# Fitting a nanobody to Cse2/CasB

How does a binder cover exposed hydrophobic side chains when charged ones lie right beside them? Burying the former is favorable, but taking water away from the latter has a cost. This site on the type I-E CRISPR-associated protein Cse2/CasB poses that problem, mixing leucine and aromatic rings with acidic and basic residues.

Target sequence: MEANGTAPPTADSSPSSWEHRFVEGVIRRCGQDKGLAAKLRRADNPAMEYQSWELLASFGVDLEWENQRLPFVTVASAIAKSKAERDGKLTLGQAIARCYEDGKESNQAKARLRRLLACNDLPEVCRILRSTLSLIDSKVARPLNFTRLLKELRLFPFDDKRVKAQWAQDFYSHSAHADSEEAPS

Starting nanobody (VHH): EVQLVESGGGLVQPGGSLRLSCAASGRTGLILIMAWFRQAPGQEREFVAGIHLILDDILYADSVRGRFTNSRDNSKNTLYLQMNSLRAEDTAVYYCAAVRKNIPLSEFGVSEADYWGQGTLVTVSS

Backbone model:
């Protein structure tokens, strides 16, 4: 008998990441609490960011450290604005390309990507992402992979070149024929 | 600054288990990768297991794969090493290490570590 009767360790053996738990929690709470959702929609504005702080603190986010705080605020606001019911699968680069009919060949899509690639620090990225995420929400029906976006933004202060390279790679690989999921009927 | 403190070492019989803990304190937001290394008497310090704190990638040395499990508790800034099916050759001082740079776990050697703990002794003997 291979019973699982030993006392579980206090170690974190959960298969889900902190970022995944945060994203799922925000999706759930926004669906249950319209007041919270409204606060989060406003929180990507620096003057209103403090309205997200109770939620962020409840997930263990260090409110004093901007490089930890900003990724969580940015993603929470994007989730609230999108009214996503679940985490999606599109990466940021893929989503930018999908905003325009010509995809990766679109000069407008390329200009959006170049603005992100030109950012020098996380606060600048998060500011540029306000408009980019709004555009994605208006133009792309499928939800972003918010967990992946959160991990990318958290990694950005440590290795911005790798994050930018991944965004560009995802953008230019979007036009592959095997990636056509919206076949018309 | 970041400080790493290991605990959980001790004497155990072959086939037994131990769980090591590494508590990180100070400016722990500076670190991106944590790992366990070990050093047996007369041997060089060797990588045992590592984890990327954002990407959640985990790597084990071949000698411990299937017997040791790396895990962490982000709320406590603590890395754990669960060691099962212990053997005499696992006897060593185990060190916790951390890195600020985003490097592949497979390239994490002694020279890459920015912070080290003082070590905890594990003795496996009958």
């Amino acid at each position: 008998m291979e019973a699982n009767g030993t006392a579980p360790p206090t170690a974190d053996s959960s298969p889900s990441s902190w970022e995944h738990r945060f994203v799922e929690g925000v999706i759930r709470r926004c669906g249950q609490d319209k007041g919270l959702a409204a606060k989060l929609r406003r929180a990507d504005n620096p003057a209103m960011e403090y309205q997200s702080w109770e939620l962020l603190a409840s997930f263990g986010v260090d409110l004093e450290w901007e490089n930890q705080r900003l990724p969580f605020v940015t993603v929470a606001s994007a989730i609230a604005k999108s009214k996503a019911e679940r985490d999606g699968k599109l990466t940021l680069g893929q989503a930018i390309a999908r905003c325009y009919e010509d995809g990766k060949e679109s000069n407008q899509a390329k200009a959006r990507l170049r603005r992100l690639l030109a950012c020098n620090d996380l606060p600048e990225v998060c500011r540029i992402l306000r408009s980019t995420l709004s555009l994605i929400d208006s133009k792309v029906a499928r939800p972003l992979n918010f967990t992946r976006l959160l991990k990318e933004l958290r990694l950005f202060p440590f290795d911005d070149k790798r994050v930018k390279a991944q965004w560009a790679q995802d953008f230019y690989s979007h036009s592959a024929h095997a990636d056509s999921e919206e076949a018309p009927s | 600054e970041v400080q790493l403190v290991e605990s959980g070492g001790g004497l155990v019989q072959p086939g037994g288990s131990l769980r090591l803990s590494c508590a990180a304190s100070g400016r722990t937001g500076l670190i991106l990768i944590m790992a366990w290394f070990r050093q047996a008497p007369g041997q060089e310090r060797e990588f045992v297991a590592g984890i990327h704190l954002i990407l959640d990638d985990i790597l084990y040395a071949d000698s411990v794969r299937g017997r040791f499990t790396n895990s962490r508790d982000n709320s406590k800034n603590t890395l754990y090493l669960q060691m099962n099916s212990l053997r005499a050759e696992d006897t060593a001082v185990y060190y916790c290490a951390a890195v600020r740079k985003n490097i592949p776990l497979s390239e994490f050697g002694v020279s890459e570590a920015d912070y080290w703990g003082q070590g905890t002794l594990v003795t496996v003997s009958s």

Numbering runs sequentially along each chain and follows no antibody scheme. All structures and outcomes here come from computation, not from experiment. Each trial alters the best design so far, called the incumbent, and is compared with it.

## Trial 1: Gly29Ser and Leu32Trp

In the binder's CDR1 loop, Gly29 grazes target Trp65 and Phe158, while Leu32 rests on target Leu155 and Phe158. Would the Gly29Ser, Leu32Trp variant bind less well than the starting design?

Prediction: Yes, far less well. No reliable binding arrangement emerges, and both changes are dropped. Tryptophan may be too large for leucine's place, though this trial cannot separate the two effects.

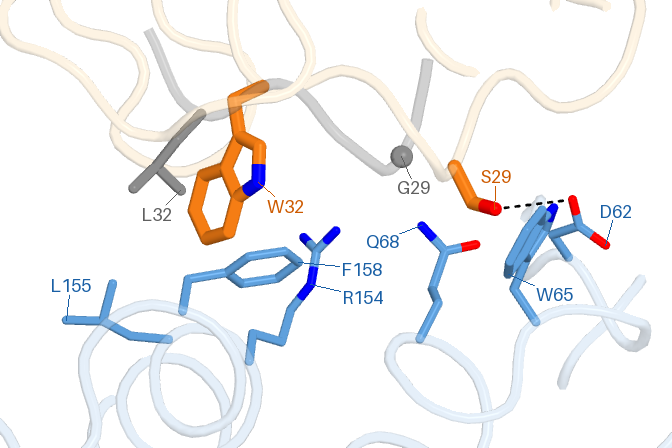
Leu32Trp and Gly29Ser, with old side chains in gray, new ones in orange, and target residues including Trp65, Leu155 and Phe158 in blue. Throughout, dashed lines are the polar contacts of just the one model drawn; some don't hold up in repeat predictions, and the text doesn't count them.

## Trial 2: Arg100Trp

Binder Arg100, in CDR3, only brushes target Phe158. Hypothetically, would Arg100Trp make this nanobody worse at binding or better?

Prediction: Worse, so arginine stays. The binder shifts, and tryptophan makes no more of Phe158 than arginine does. The ring seems to add bulk without finding a surface to cover.

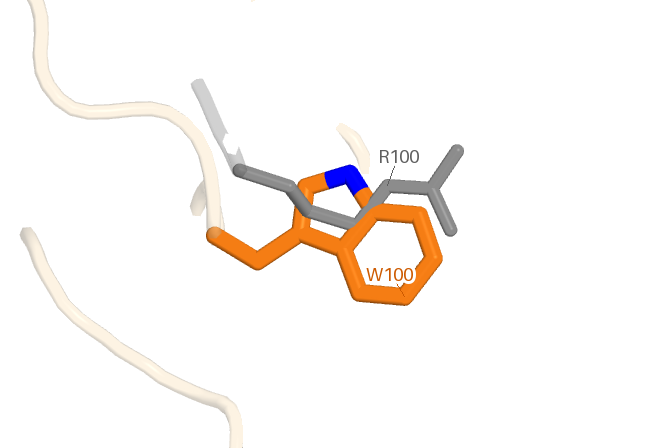
Arg100Trp, with no target residue near enough to be drawn.

## Trial 3: Leu32Gly and Arg100Tyr

Binder Leu32 lies against target Leu155 and Phe158, and binder Arg100 skims the latter. Do Leu32Gly and Arg100Tyr together weaken or strengthen binding?

Prediction: They weaken it greatly and are discarded. The variant cannot be placed on the target with confidence. Losing leucine's hydrophobic side chain is a plausible cause, but the tyrosine may contribute.

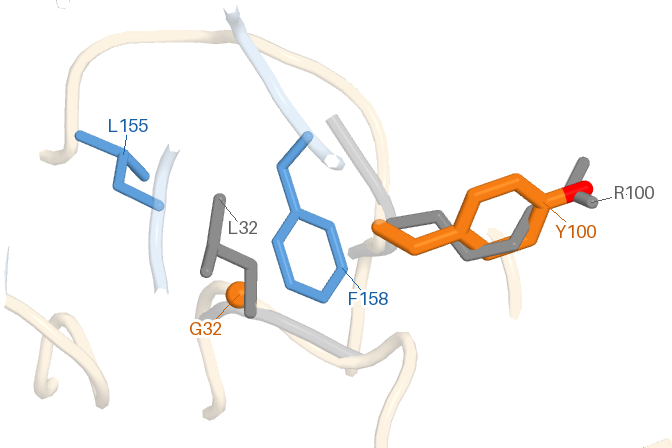
Leu32Gly and Arg100Tyr, laid onto the earlier design's pose beside target Leu155 and Phe158.

## Trial 4: Asn102Ser and Glu112Asp

In CDR3, binder Asn102 sits against target Asp159 and hydrogen-bonds to it, while binder Glu112 has no lasting target contact. Would the Asn102Ser, Glu112Asp variant bind less well than the incumbent?

Prediction: Yes, less well, and neither change is kept. Ser102 hardly reaches target Phe158 and Asp159. As the binder moves, its Leu30 gains contact with target Trp65, but its Leu32 comes off target Leu155. The lost hydrogen bond may explain the decline, although Glu112Asp cannot be excluded.

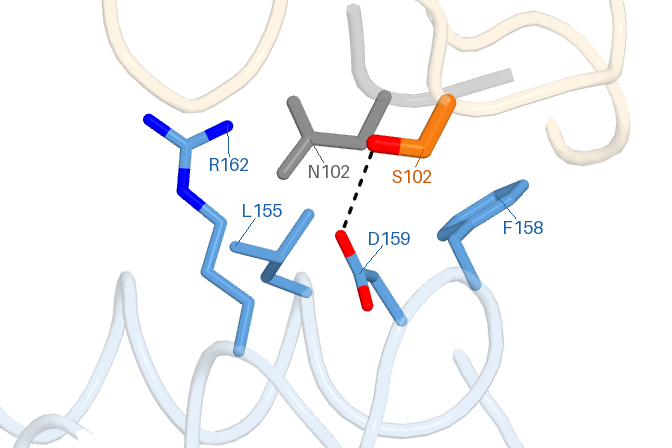
Asn102Ser near target Leu155, Phe158, Asp159 and Arg162.

## Trial 5: Ile54Gly and Leu55Phe

Binder Ile54, in CDR2, nestles among target Lys151, Arg154, Leu155 and Phe158, and binder Leu55 also meets Leu155. Hypothetically, would Ile54Gly with Leu55Phe make binding worse or better?

Prediction: Much worse, so the incumbent stands. No convincing complex emerges. Glycine probably leaves a broad patch of helix uncovered, and phenylalanine may crowd the spot next door; either could be responsible.

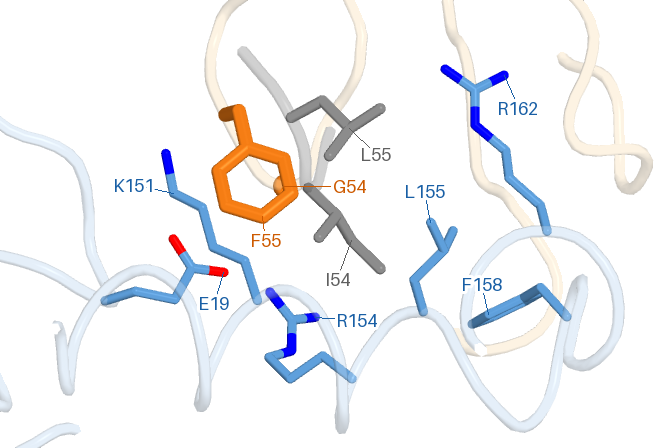
Ile54Gly and Leu55Phe, laid onto the earlier design's pose near target Lys151, Arg154, Leu155 and Phe158.

## Trial 6: Gly29Phe

With no side chain, binder Gly29 makes only glancing contact with target Trp65 and Phe158. Does Gly29Phe weaken or strengthen binding?

Prediction: It strengthens binding, and this variant becomes the incumbent. The binder resettles with Phe29 against target Trp65 and Gln68. The new ring likely buries surface that glycine leaves open, and tryptophan's flat indole makes a natural partner for it.

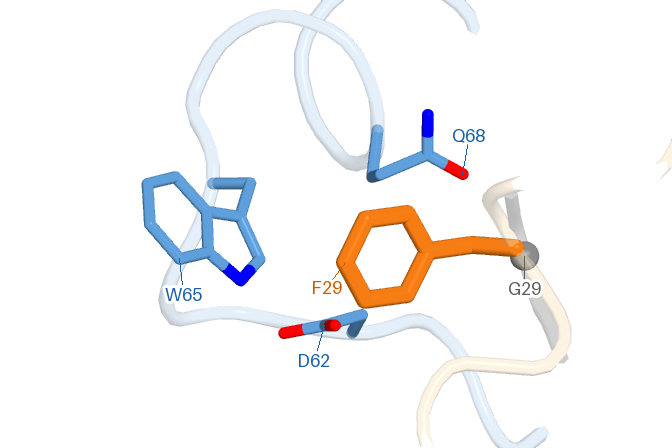
Gly29Phe near target Asp62, Trp65 and Gln68, with the old binder laid onto the new pose.

## Trial 7: Asn102His

Binder Asn102 still hydrogen-bonds to target Asp159. Would the Asn102His variant bind less well than the incumbent?

Prediction: Yes, far less well, and asparagine is retained. The variant's position on the target is uncertain. Histidine can also donate a hydrogen bond, but its larger ring may not fit where the compact amide does.

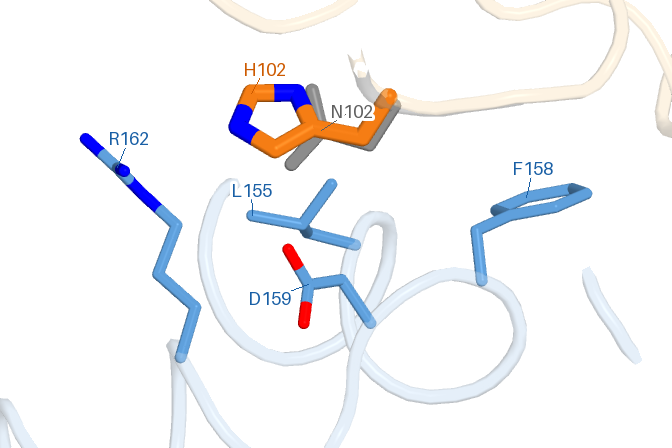
Asn102His beside target Leu155, Phe158, Asp159 and Arg162.

## Trial 8: Leu32Phe

Binder Leu32 presses against target Leu155 and Phe158. Hypothetically, would Leu32Phe make this nanobody worse at binding or better?

Prediction: Far worse, and the change is dropped. No dependable bound structure is found. Both side chains are hydrophobic, which suggests that size and shape matter here as well.

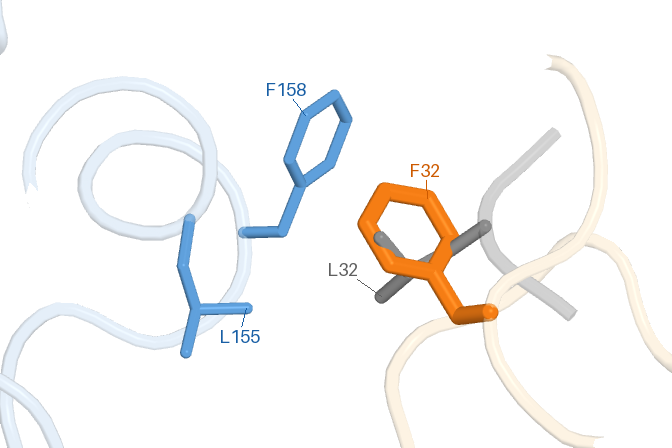
Leu32Phe next to target Leu155 and Phe158.

## Trial 9: Asp56Phe

Binder Asp56, in CDR2, forms a salt bridge with target Lys151. Does Asp56Phe weaken or strengthen binding?

Prediction: It weakens binding sharply, so aspartate stays. The nanobody no longer has a well-defined place on the target. Phenylalanine cannot form the salt bridge, and extra hydrophobic surface is apparently no substitute.

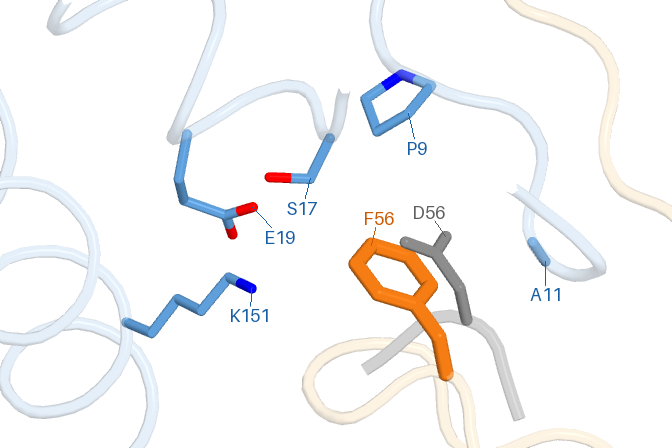
Asp56Phe among target residues including Ser17, Glu19 and Lys151.

## Trial 10: Leu30Ile

Binder Leu30, in CDR1, lightly touches target Phe158. Would the Leu30Ile variant bind less well than the incumbent?

Prediction: No, about as well, and the incumbent is kept. Ile30 has the same faint contact with Phe158. Moving a branch in so peripheral a side chain probably matters little.

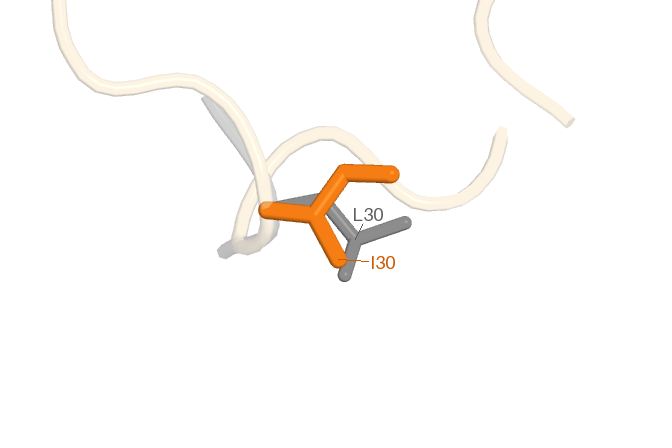
Leu30Ile, with no target residue close enough to appear.

## Trial 11: Leu59Ile

Binder Leu59, in CDR2, has no consistent partner on the target. Hypothetically, would Leu59Ile make binding worse or better?

Prediction: Neither better nor worse, so leucine remains. The binder moves, but Ile59 finds no steady partner either. This fits a conservative swap outside the main interface.

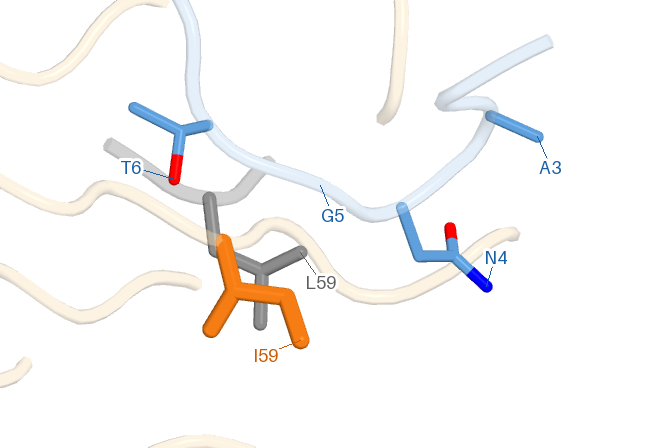
Leu59Ile with target Ala3, Asn4, Gly5 and Thr6.

## Trial 12: Asp57Phe

Binder Asp57, also in CDR2, makes no persistent contact with the target. Does Asp57Phe weaken or strengthen binding?

Prediction: It weakens binding and is not kept. In a shifted pose, Phe57 lies on target Pro8 and Pro9, and binder Leu59 meets target Asn4, but binder Phe29 loses target Gln68. Contacts with the possibly flexible N-terminal stretch may not repay the disturbance elsewhere.

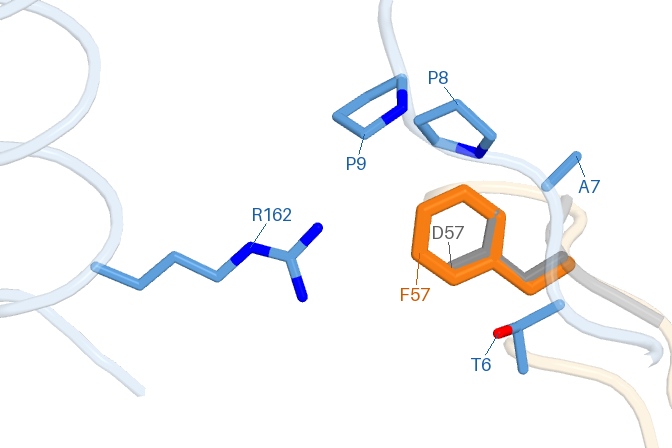
Asp57Phe near target residues including Pro8, Pro9 and Arg162.

## Trial 13: Ile58Asp and Arg100Gly

Binder Ile58, in CDR2, has no stable target contact, and binder Arg100 just grazes target Phe158. Would the Ile58Asp, Arg100Gly variant bind less well than the incumbent?

Prediction: No, it would bind better, and both changes join Gly29Phe in the incumbent. The pose adjusts, yet Asp58 has no steady partner and Gly100 still only grazes Phe158, so the contacts do not explain the gain. Both changes make the binder more negative, which might suit the site's basic residues, but neither can be credited alone.

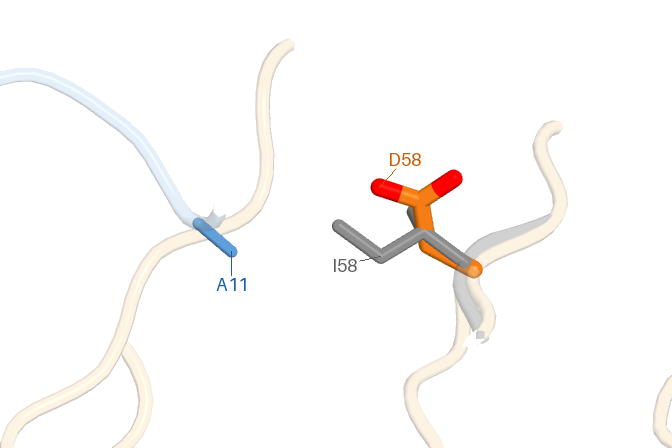
Ile58Asp near target Ala11, with the old binder laid onto the new pose.

## Trial 14: Leu32Met

In the new incumbent, binder Leu32 still rests on target Leu155 and Phe158. Hypothetically, would Leu32Met make binding worse or better?

Prediction: Much worse, and the change is set aside. The variant yields no trustworthy complex. Methionine is close to leucine in volume but unbranched and more flexible, so the fit may depend on leucine's forked shape.

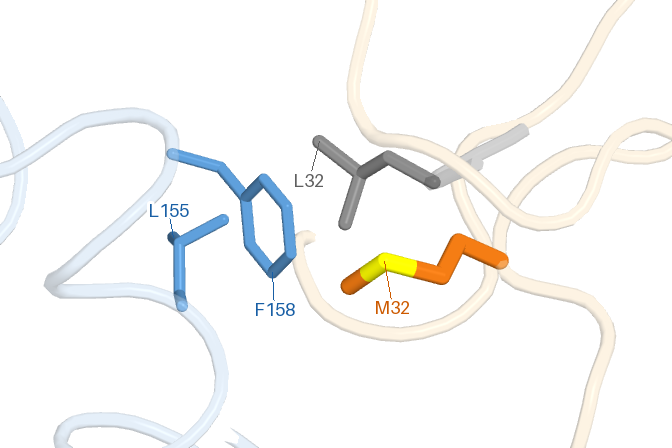
Leu32Met beside target Leu155 and Phe158.

## Trial 15: Leu32Phe in the current incumbent

Binder Leu32 contacts target Leu155 and Phe158 as in trial 8, but the binder now carries Asp58 and Gly100. Does Leu32Phe weaken or strengthen binding in this setting?

Prediction: It weakens binding severely, so leucine stays. Once more no clear binding mode appears. The same result in two backgrounds points to a local mismatch with the rigid ring.

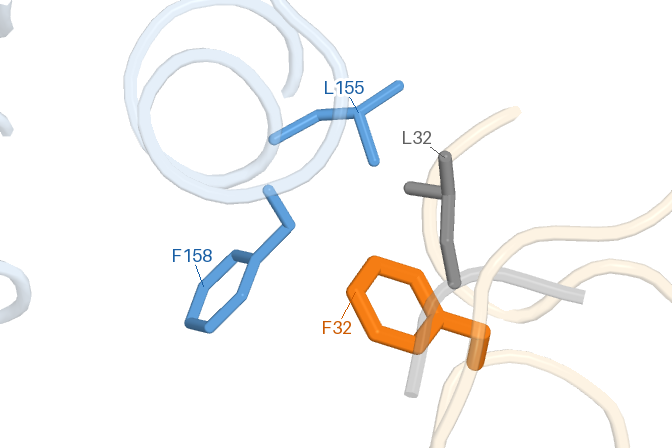
Leu32Phe with target Leu155 and Phe158.

## Trial 16: Asn102Asp

Binder Asn102 leans on target Asp159 and shares a hydrogen bond with it. Would the Asn102Asp variant bind less well than the incumbent?

Prediction: No, it would bind better, and the change is adopted. The binder shifts, and Asp102 trades the hydrogen bond for a salt bridge with target Arg162 while staying against Asp159. That attraction seems to outweigh repulsion between the two acids. Unlike serine or histidine, aspartate also preserves asparagine's size and shape.

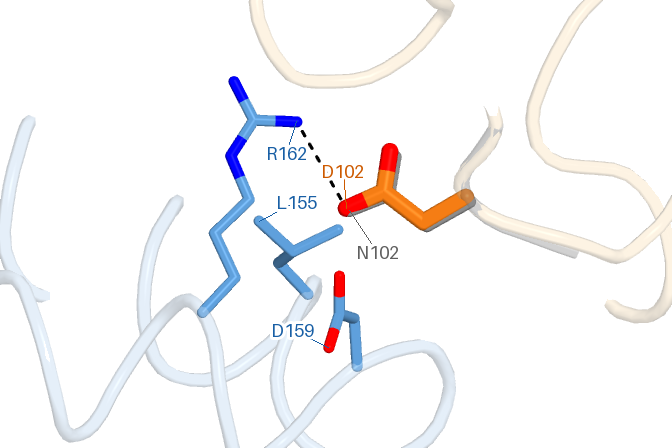
Asn102Asp near target Leu155, Asp159 and Arg162, with the old binder laid onto the new pose.

## The design with Gly29Phe, Ile58Asp, Arg100Gly and Asn102Asp

The best design overall carries these four changes. It is predicted to bind far better than the starting nanobody, and its interface is modelled with confidence.

Final sequence: EVQLVESGGGLVQPGGSLRLSCAASGRTFLILIMAWFRQAPGQEREFVAGIHLILDDDLYADSVRGRFTNSRDNSKNTLYLQMNSLRAEDTAVYYCAAVGKDIPLSEFGVSEADYWGQGTLVTVSS

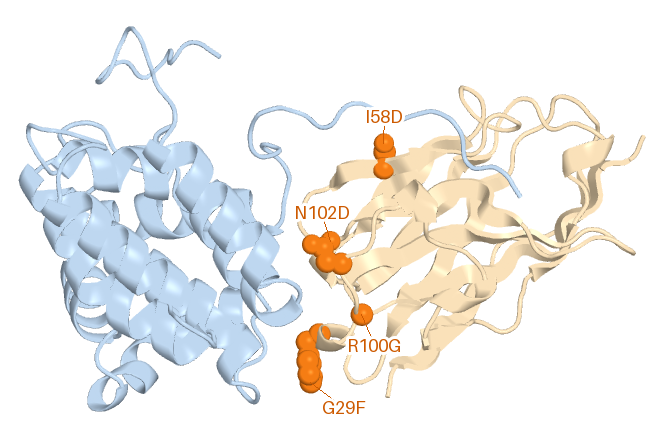
The whole final complex, with the target pale blue, the binder pale orange, and side chains that differ from the start as orange spheres.

## What does this target want from a binder?

The predictions favor an aliphatic core over target Leu155 and Phe158, supplied by binder Leu32, Ile54 and Leu55. Position 32 appears to need leucine in particular, whereas the other two are tested only as a pair. Beside this core, an aromatic ring at binder position 29 extends the interface to target Trp65 and Gln68.

Short acidic side chains are favored opposite the target's basic ones, with binder Asp56 meeting Lys151 and binder Asp102 meeting Arg162. Binder Asp58 and Gly100 are favored together, for uncertain reasons. In the final model, binder Asp57 also rests on target Pro9, and the untested framework residue Asn74 on target Trp18.

The predictions argue against reshaping the core, giving up the salt bridge to Lys151, or placing histidine at binder position 102. They also discourage adding rings indiscriminately: phenylalanine at binder position 57 and tryptophan at 100 both lower expected binding, even though the former makes new contacts.